Substitutions in a nanobody against an Ogr/Delta-type zinc finger protein

The target was a bacterial Ogr/Delta-type zinc finger domain-containing protein, or possibly one domain of it.

Target sequence: MVDQNQPRCPHCDRKMNKWRVPLASTWVNDFFYVCFNDDCPYYVQGWRRLWEKQATRASYRCRLDPDTGKFSPLPVWSADALKEDIIPDDG

Starting nanobody: QLQLVESGGGLVQAGGSMRLSCAASGSVGYHFFGWHRQAPGKQRELVAAILGRDTLYDDSVKGRFTISRDNTKNTVYLQMNSLKVEDTAVYYCARSDDYNPDYFYWGQGTQVTVSS

Here is the predicted structure of the unmutated complex.
């Protein structure tokens, strides 16, 4: 179990959001933590890297699996992508 | 190792339709999955992509091409309608790596030729 206090993004040190995992996924998790900071250097640099390496107009957010503690990419193709599945904070 | 195999390409008249298939040896679930194309003398470009239920299309194909997937067959499709000579290219499917987002697995490609 990862820290019960809301974790921070290792790239920008902002609070990460709980994000509801879509039912169509292969993941067993109910949620991940995701950095949705549009100014996060991981996300900002991702646009450049995917274009340079893969000719792809997309980026990625930093995702944390609360069960394993591992960080992984979450692909996105716009700043607004996937934000509809953010689980609001309790406070 | 993940393998991607494209099929469905060939020769078609302008205005016609064609469906490409990309069979994956692994899950096509929540991965960045897409179709790219490379015309002679041009750089490879993204045509359409799917991530979960979200889709993205290059402006040149919006309204004409539709990406979809069938998770039970581990297959992603590209339905191409109202084809133009400019759509002539080798079409590649690609899937992102689970951990290195800058790395894609690529198929060998399938030729689509649109004649006027």
């Amino acid at each position: 179990m990862v820290d019960q206090n809301q974790p921070r993004c290792p790239h920008c040190d902002r609070k990460m959001n709980k994000w509801r995992v879509p039912l169509a996924s292969t993941w067993v998790n109910d949620f991940f933590y995701v950095c949705f900071n549009d100014d996060c250097p991981y996300y900002v640099q991702g646009w450049r890297r995917l274009w340079e390496k893969q000719a792809t107009r997309a980026s990625y957010r930093c995702r944390l699996d609360p069960d394993t503690g591992k960080f992984s990419p979450l692909p996105v193709w716009s700043a607004d992508a996937l934000k509809e599945d953010i689980i609001p904070d309790d406070g | 190792q993940l393998q991607l195999v494209e099929s469905g390409g060939g020769l078609v008249q302008a205005g016609g339709s064609m469906r490409l298939s990309c069979a994956a040896s692994g899950s096509v679930g929540y991965h960045f999955f897409g179709w790219h194309r490379q015309a002679p003398g041009k750089q490879r470009e993204l045509v359409a992509a799917i991530l979960g239920r979200d889709t993205l299309y290059d402006d040149s194909v919006k309204g004409r091409f539709t990406i979809s997937r069938d998770n039970t067959k581990n297959t992603v499709y590209l339905q191409m309608n109202s084809l133009k000579v400019e759509d002539t290219a080798v079409y590649y499917c690609a899937r992102s790596d689970d951990y290195n987002p800058d790395y894609f697995y690529w198929g060998q490609g399938t030729q689509v030729t649109v004649s006027s």

Nothing was measured: all structures and effects on binding are a model's predictions. Residues are numbered sequentially along each chain, not by an antibody scheme.

The starting design engaged the target with all three CDR loops. In CDR1, Y30 lay against target W19, P22, W27, L74 and L82, and F32 against target T56, A58, P75 and W77. In CDR2, L51, D54 and L56 gathered around target W77, while R53 formed a salt bridge with target D85. In CDR3, Y99 met target S72, P101 rested on target Y60 and P73, and D102 and F104 lay along the target helix bearing R49, L50, K53 and Q54. The nanobody's framework added hydrogen bonds from H36 and W106 to target Q54.

1. T55M, in CDR2, left the modelled interface about as it was. The threonine had only grazed target W77, and the longer methionine found no stable partner, suggesting that this side chain contributed little. The starting sequence remained the working design.

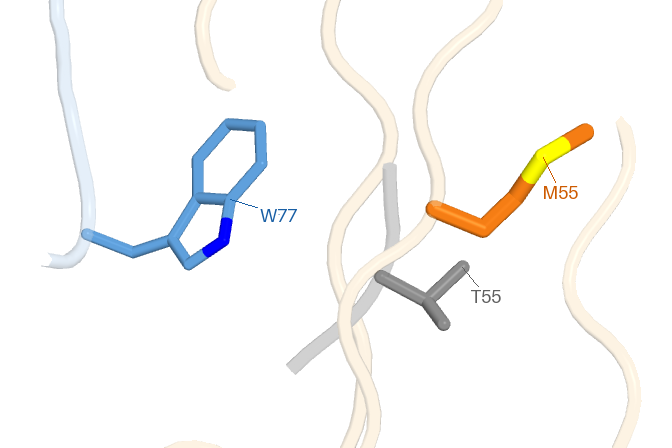
T55M beside target W77, with the old side chain in gray, the new one in orange and the target in blue. Here and below, any dashes link polar atoms that lie close in one sampled model; the discussion ignores those that don't recur across predictions.

2. D54I/P101V was expected to hurt binding. Binder D54 had touched target W77 near the like-charged target E84, and binder P101 had rested on target Y60 and P73. The variant could not be placed reliably and was dropped. Losing the proline's rigidity may have outweighed any relief of charge repulsion, but either substitution could have been responsible.

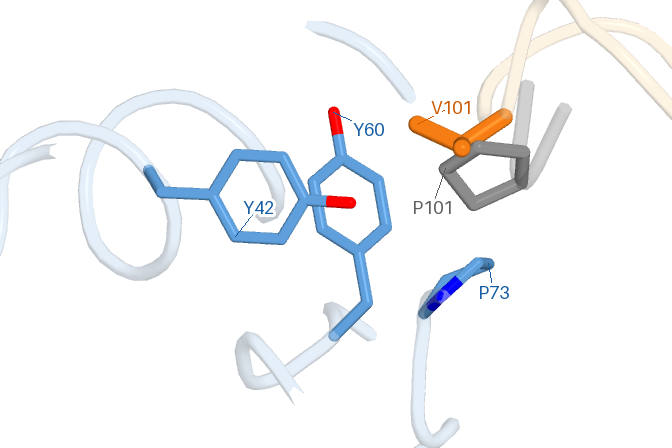
P101V with target Y42, Y60 and P73.

3. With D102E, in CDR3, predicted binding was essentially unchanged. Glutamate kept the aspartate's hydrogen bonds to target Q54 and Y60, and its longer reach added salt bridges to target R49 and K53. Binder D58 also paired with target R57. Exposed salt bridges often barely repay the cost of displacing water, which may explain the lack of gain. The substitution was not kept.

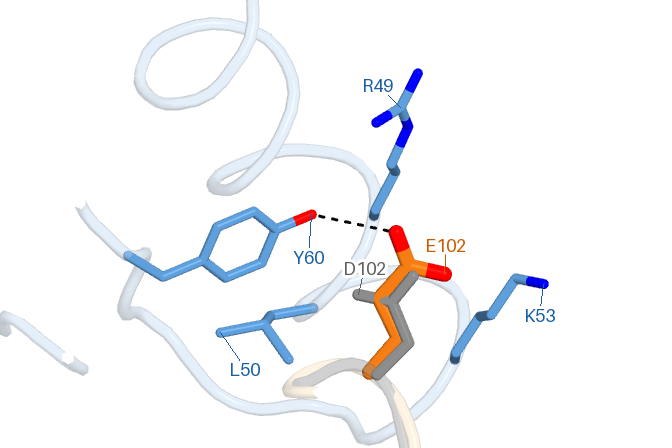
D102E among target R49, L50, K53 and Y60.

4. S27Y/Y99T made no appreciable difference to the modelled interface. In CDR1, the new tyrosine settled against target T26, which the serine had only brushed. In CDR3, threonine gave up the contact with target S72 and merely skimmed target P73. A gain may have offset a loss, or neither mattered much. The working design stayed the same.

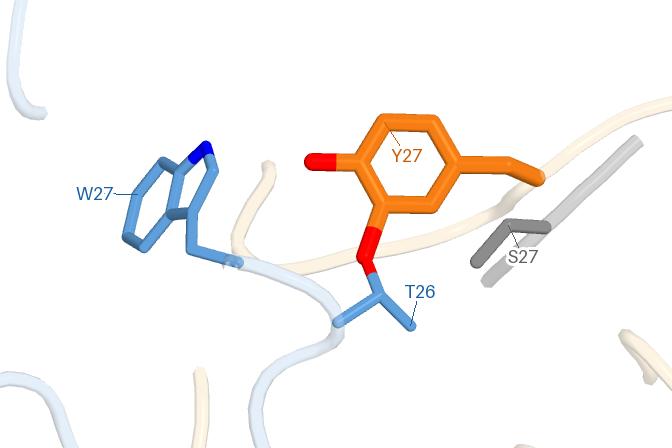
S27Y next to target T26 and W27.

5. The CDR3 substitution S96V made the modelled interface deteriorate. Serine had made only glancing contact with target P75, yet the valine variant had no dependable pose and was set aside. A branched, nonpolar side chain may fit poorly at the base of this loop, though the contacts did not establish that.

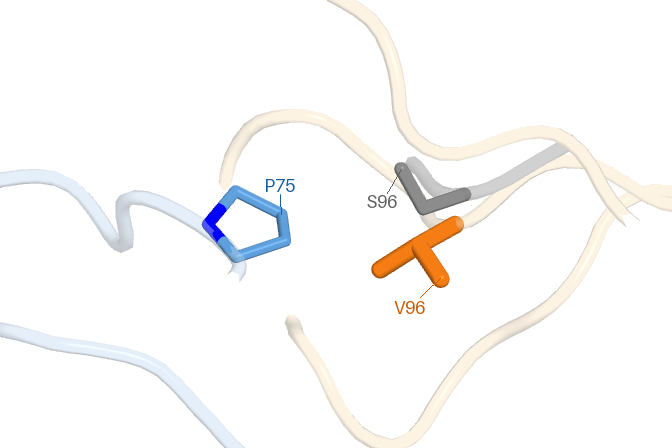
S96V near target P75.

6. With D54G/L56R, both in CDR2, the modelled interface improved. Arginine lay against target W77 as leucine had, while glycine hardly reached it. Binder H36 gained a hydrogen bond to target Q54 and binder Y99 met target K70, although binder D102 lost its hydrogen bonds to target Q54 and Y60. Removing an acid near target E84 plausibly eased repulsion, and arginine can stack on a tryptophan ring, but the two effects were not separated. This variant became the working design.

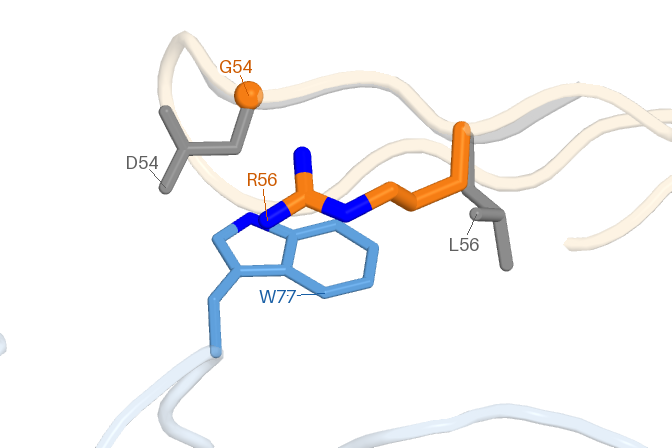
D54G/L56R around target W77, with the old binder laid onto the new pose.

7. D97I, in CDR3, was expected to hurt binding severely. The aspartate had scarcely touched target P73, so lost contact does not explain why the variant had no reliable placement. The polar side chain may instead have supported the loop's shape. The working design kept D97.

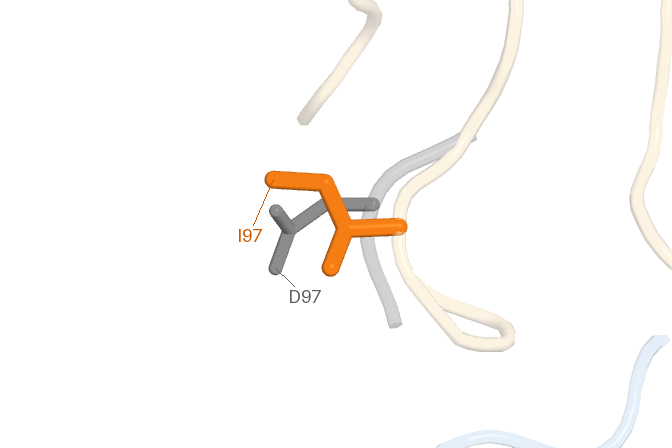
D97I, with the variant laid onto the earlier design's pose and no target residue close enough to draw.

8. H31Y, in CDR1, was expected to help binding and was carried forward. Neither histidine nor tyrosine held a steady contact with the target, and the gain in contact lay elsewhere, between binder D102 and target K53. Any benefit was probably indirect, perhaps through the positioning of binder Y30 and F32 on either side.

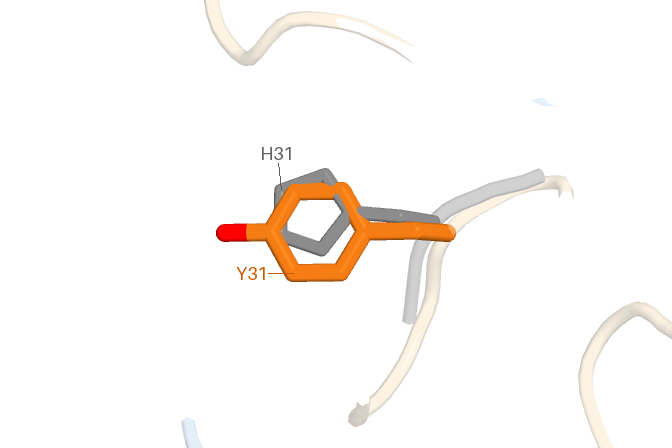
H31Y, with no target residue near enough to be drawn.

9. Under Y30Q, the modelled interface deteriorated sharply. This CDR1 tyrosine had nestled among target W27, L74, P75 and L82 and hydrogen-bonded to the backbone of target P75. Glutamine kept only target W27 and bonded to target T26, and the nanobody shifted. New hydrogen bonds from binder D102 and W106 apparently could not replace an aromatic ring on a hydrophobic patch, so Y30 stayed.

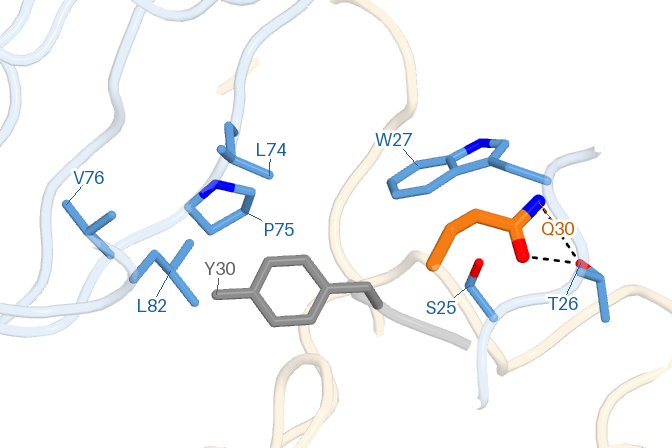
Y30Q with target S25, T26, W27, L74, P75, V76 and L82.

10. A49Y/I50F, at the start of CDR2, was expected to hurt binding greatly. Both original residues had been in faint contact with target W77, and the variant yielded no trustworthy pose. Two added rings may have crowded the loop or the nanobody's own core, although neither can be blamed individually. The pair was discarded.

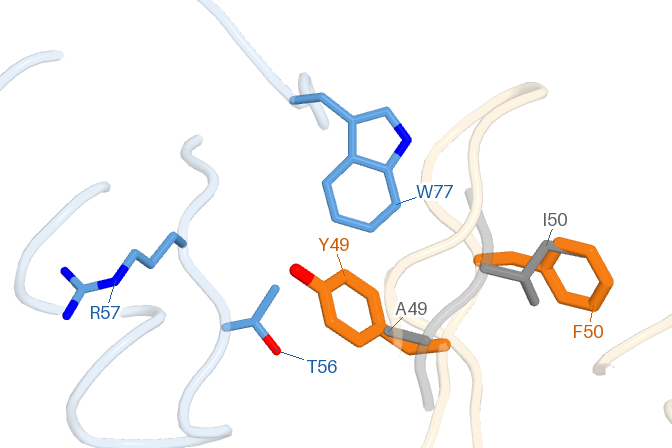
A49Y/I50F laid onto the earlier design's pose, with target T56, R57 and W77.

11. Y103D, in CDR3, caused a large deterioration of the modelled interface and was not adopted. The tyrosine had no lasting target contact, and aspartate only brushed target Q54. Farther away, binder Y30 lost its packing and hydrogen bond with target P75, and binder F32 left target L50, although binder D102 regained hydrogen bonds. The tyrosine may therefore have braced the binding loops from within the nanobody.

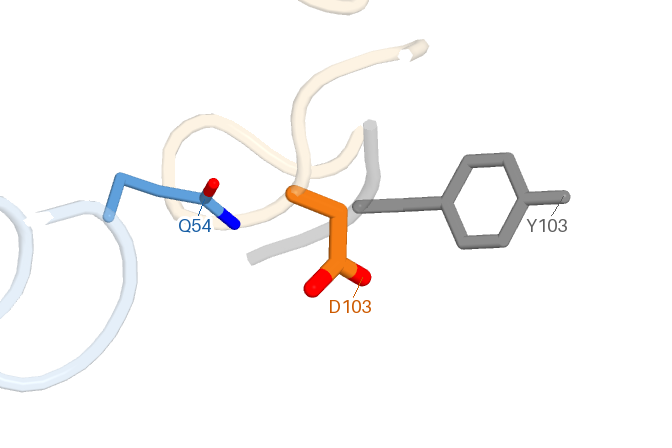
Y103D near target Q54.

12. F33Y/L51R was expected to do substantial harm to binding. Binder F33 had made no steady target contact, whereas binder L51 had lain across target P75, V76 and W77, with a backbone hydrogen bond to the last. The variant could not be positioned with confidence and was rejected. A charge on that nonpolar stretch is a plausible cause, but the added hydroxyl at binder position 33 could also have disturbed internal packing.

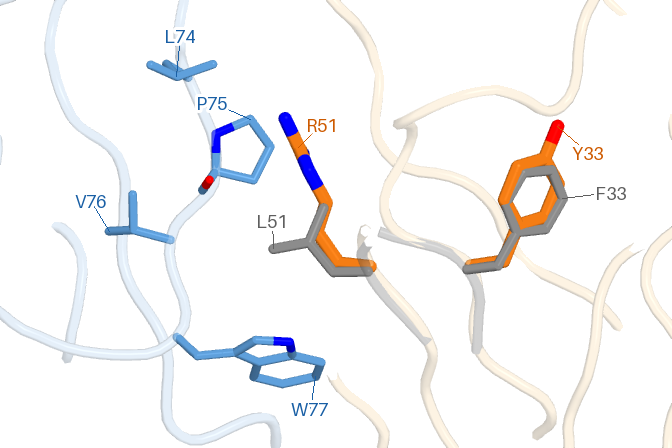
F33Y/L51R laid onto the earlier design's pose, with target L74, P75, V76 and W77.

13. After F104A, in CDR3, the modelled interface deteriorated markedly. Phenylalanine had covered L50 and Q54 on the target helix, while alanine barely reached target Q54. Hydrogen bonds from binder H36 to target Q54 and from binder L51 to target W77 also disappeared. The ring seemed to help seat the whole nanobody, and it was retained.

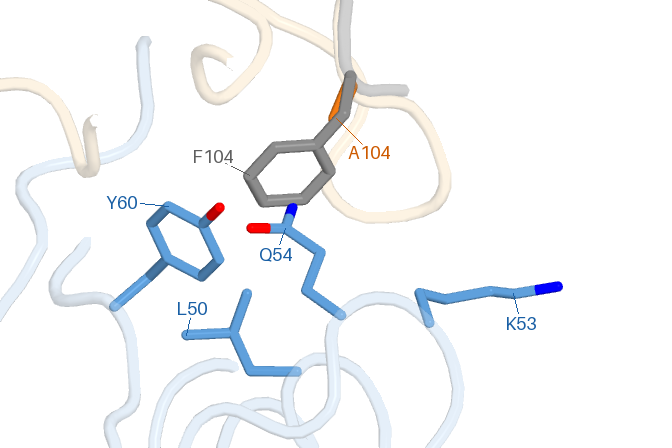
F104A facing target L50, K53, Q54 and Y60.

14. L51I, in CDR2, improved the modelled interface and entered the working design. Isoleucine lost contact with target V76 but kept target P75 and W77, including the backbone hydrogen bond. Binder G54 gained its own backbone bond to target W77, and binder F32 traded target A58, Y60 and W77 for target Q54 and T56. Branching nearer the backbone may have adjusted the loop while preserving its hydrophobic character.

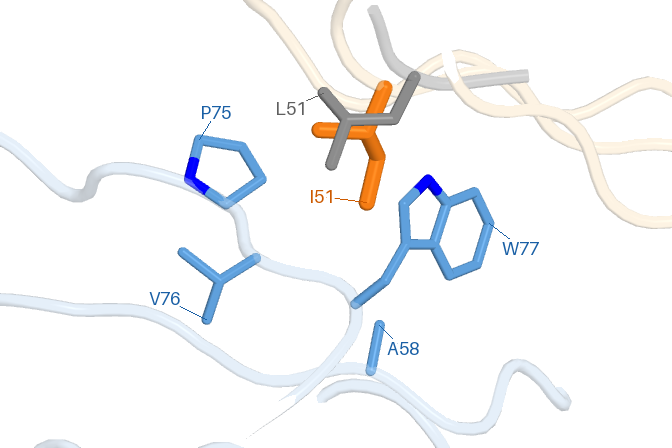
L51I with target A58, P75, V76 and W77.

15. R56F, also in CDR2, was expected to hurt binding badly. Both side chains lay against target W77, so that contact alone does not explain the result. Binder F32 lost target L50 and Q54, and binder H36 lost its hydrogen bond to target Q54, despite gains elsewhere. Arginine's flexibility or charge may have suited this site better than a rigid ring, and R56 was kept.

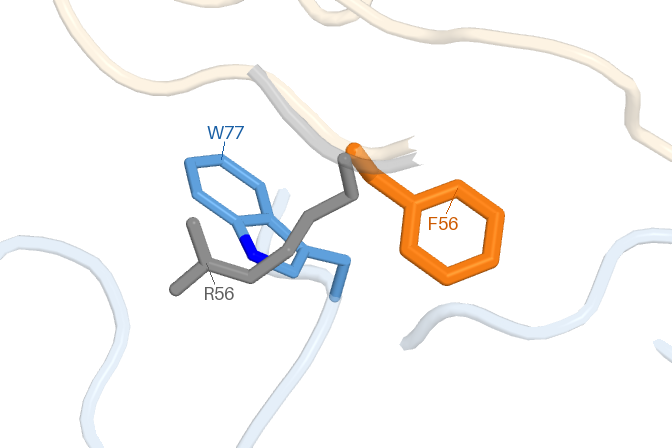
R56F beside target W77, with the old binder laid onto the new pose.

16. With F32D, in CDR1, the modelled interface deteriorated steeply. Phenylalanine had spanned target L50, Q54, T56 and P75, linking the helix and the strand, and no credible pose emerged with aspartate. A short, charged group probably could neither fill that space nor tolerate burial there. The working design was unchanged.

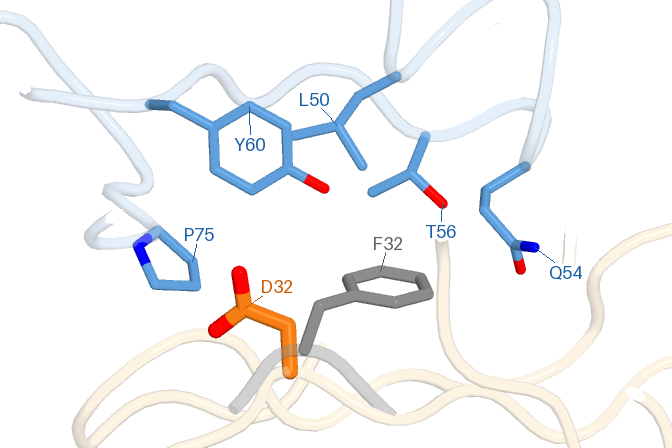
F32D laid onto the earlier design's pose, with target L50, Q54, T56, Y60 and P75.

17. I51R/Y99D was expected to hurt binding considerably. Binder I51 had rested on target P75 and W77, and binder Y99 on target K70, but the variant's placement was too uncertain to assign new contacts. Arginine at binder position 51 again accompanied a large setback, consistent with a preference for a nonpolar residue, although it was never tested alone. Neither substitution was kept.

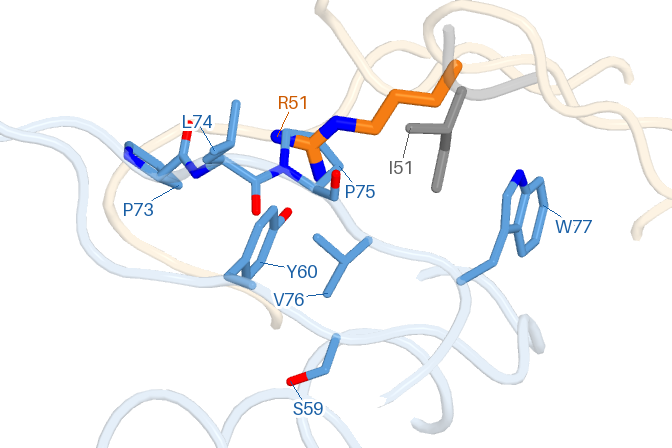
I51R laid onto the earlier design's pose, with target S59, Y60 and P73 through W77.

The best design overall carried H31Y/L51I/D54G/L56R. Its interface was predicted with confidence and was expected to be far better than that of the start.

Final nanobody: QLQLVESGGGLVQAGGSMRLSCAASGSVGYYFFGWHRQAPGKQRELVAAIIGRGTRYDDSVKGRFTISRDNTKNTVYLQMNSLKVEDTAVYYCARSDDYNPDYFYWGQGTQVTVSS

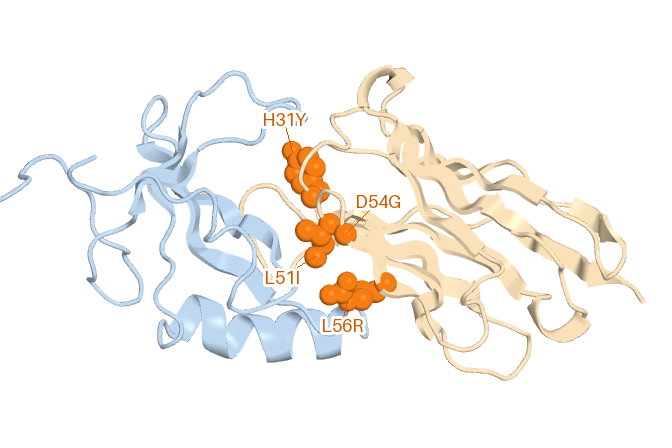
The final complex, with the target in pale blue, the binder in pale orange and side chains that differ from the start as orange spheres.

For this target, the predictions favor a binder that covers the nonpolar stretch from L74 to W77 and the helix face around L50 and Q54. Aromatic binder residues carry much of that interface: Y30 on the patch around target W27 and L74, with a hydrogen bond to the backbone of target P75, F32 between helix and strand, and F104 on the helix. Around target W77, they favor isoleucine over leucine at binder position 51, and glycine at 54 together with arginine at 56. In CDR3, binder P101 sits against target Y60 and P73, and either acid serves at binder position 102, near target R49.

The predictions argue against small or polar replacements for the aromatic anchors, against phenylalanine at binder position 56 and, less certainly, against arginine at 51 or added bulk at 49 and 50. They also favor keeping binder Y31, S96, D97 and Y103, which mattered despite little or no contact with the target. Extra salt bridges or hydrogen bonds alone were no sign of better predicted binding.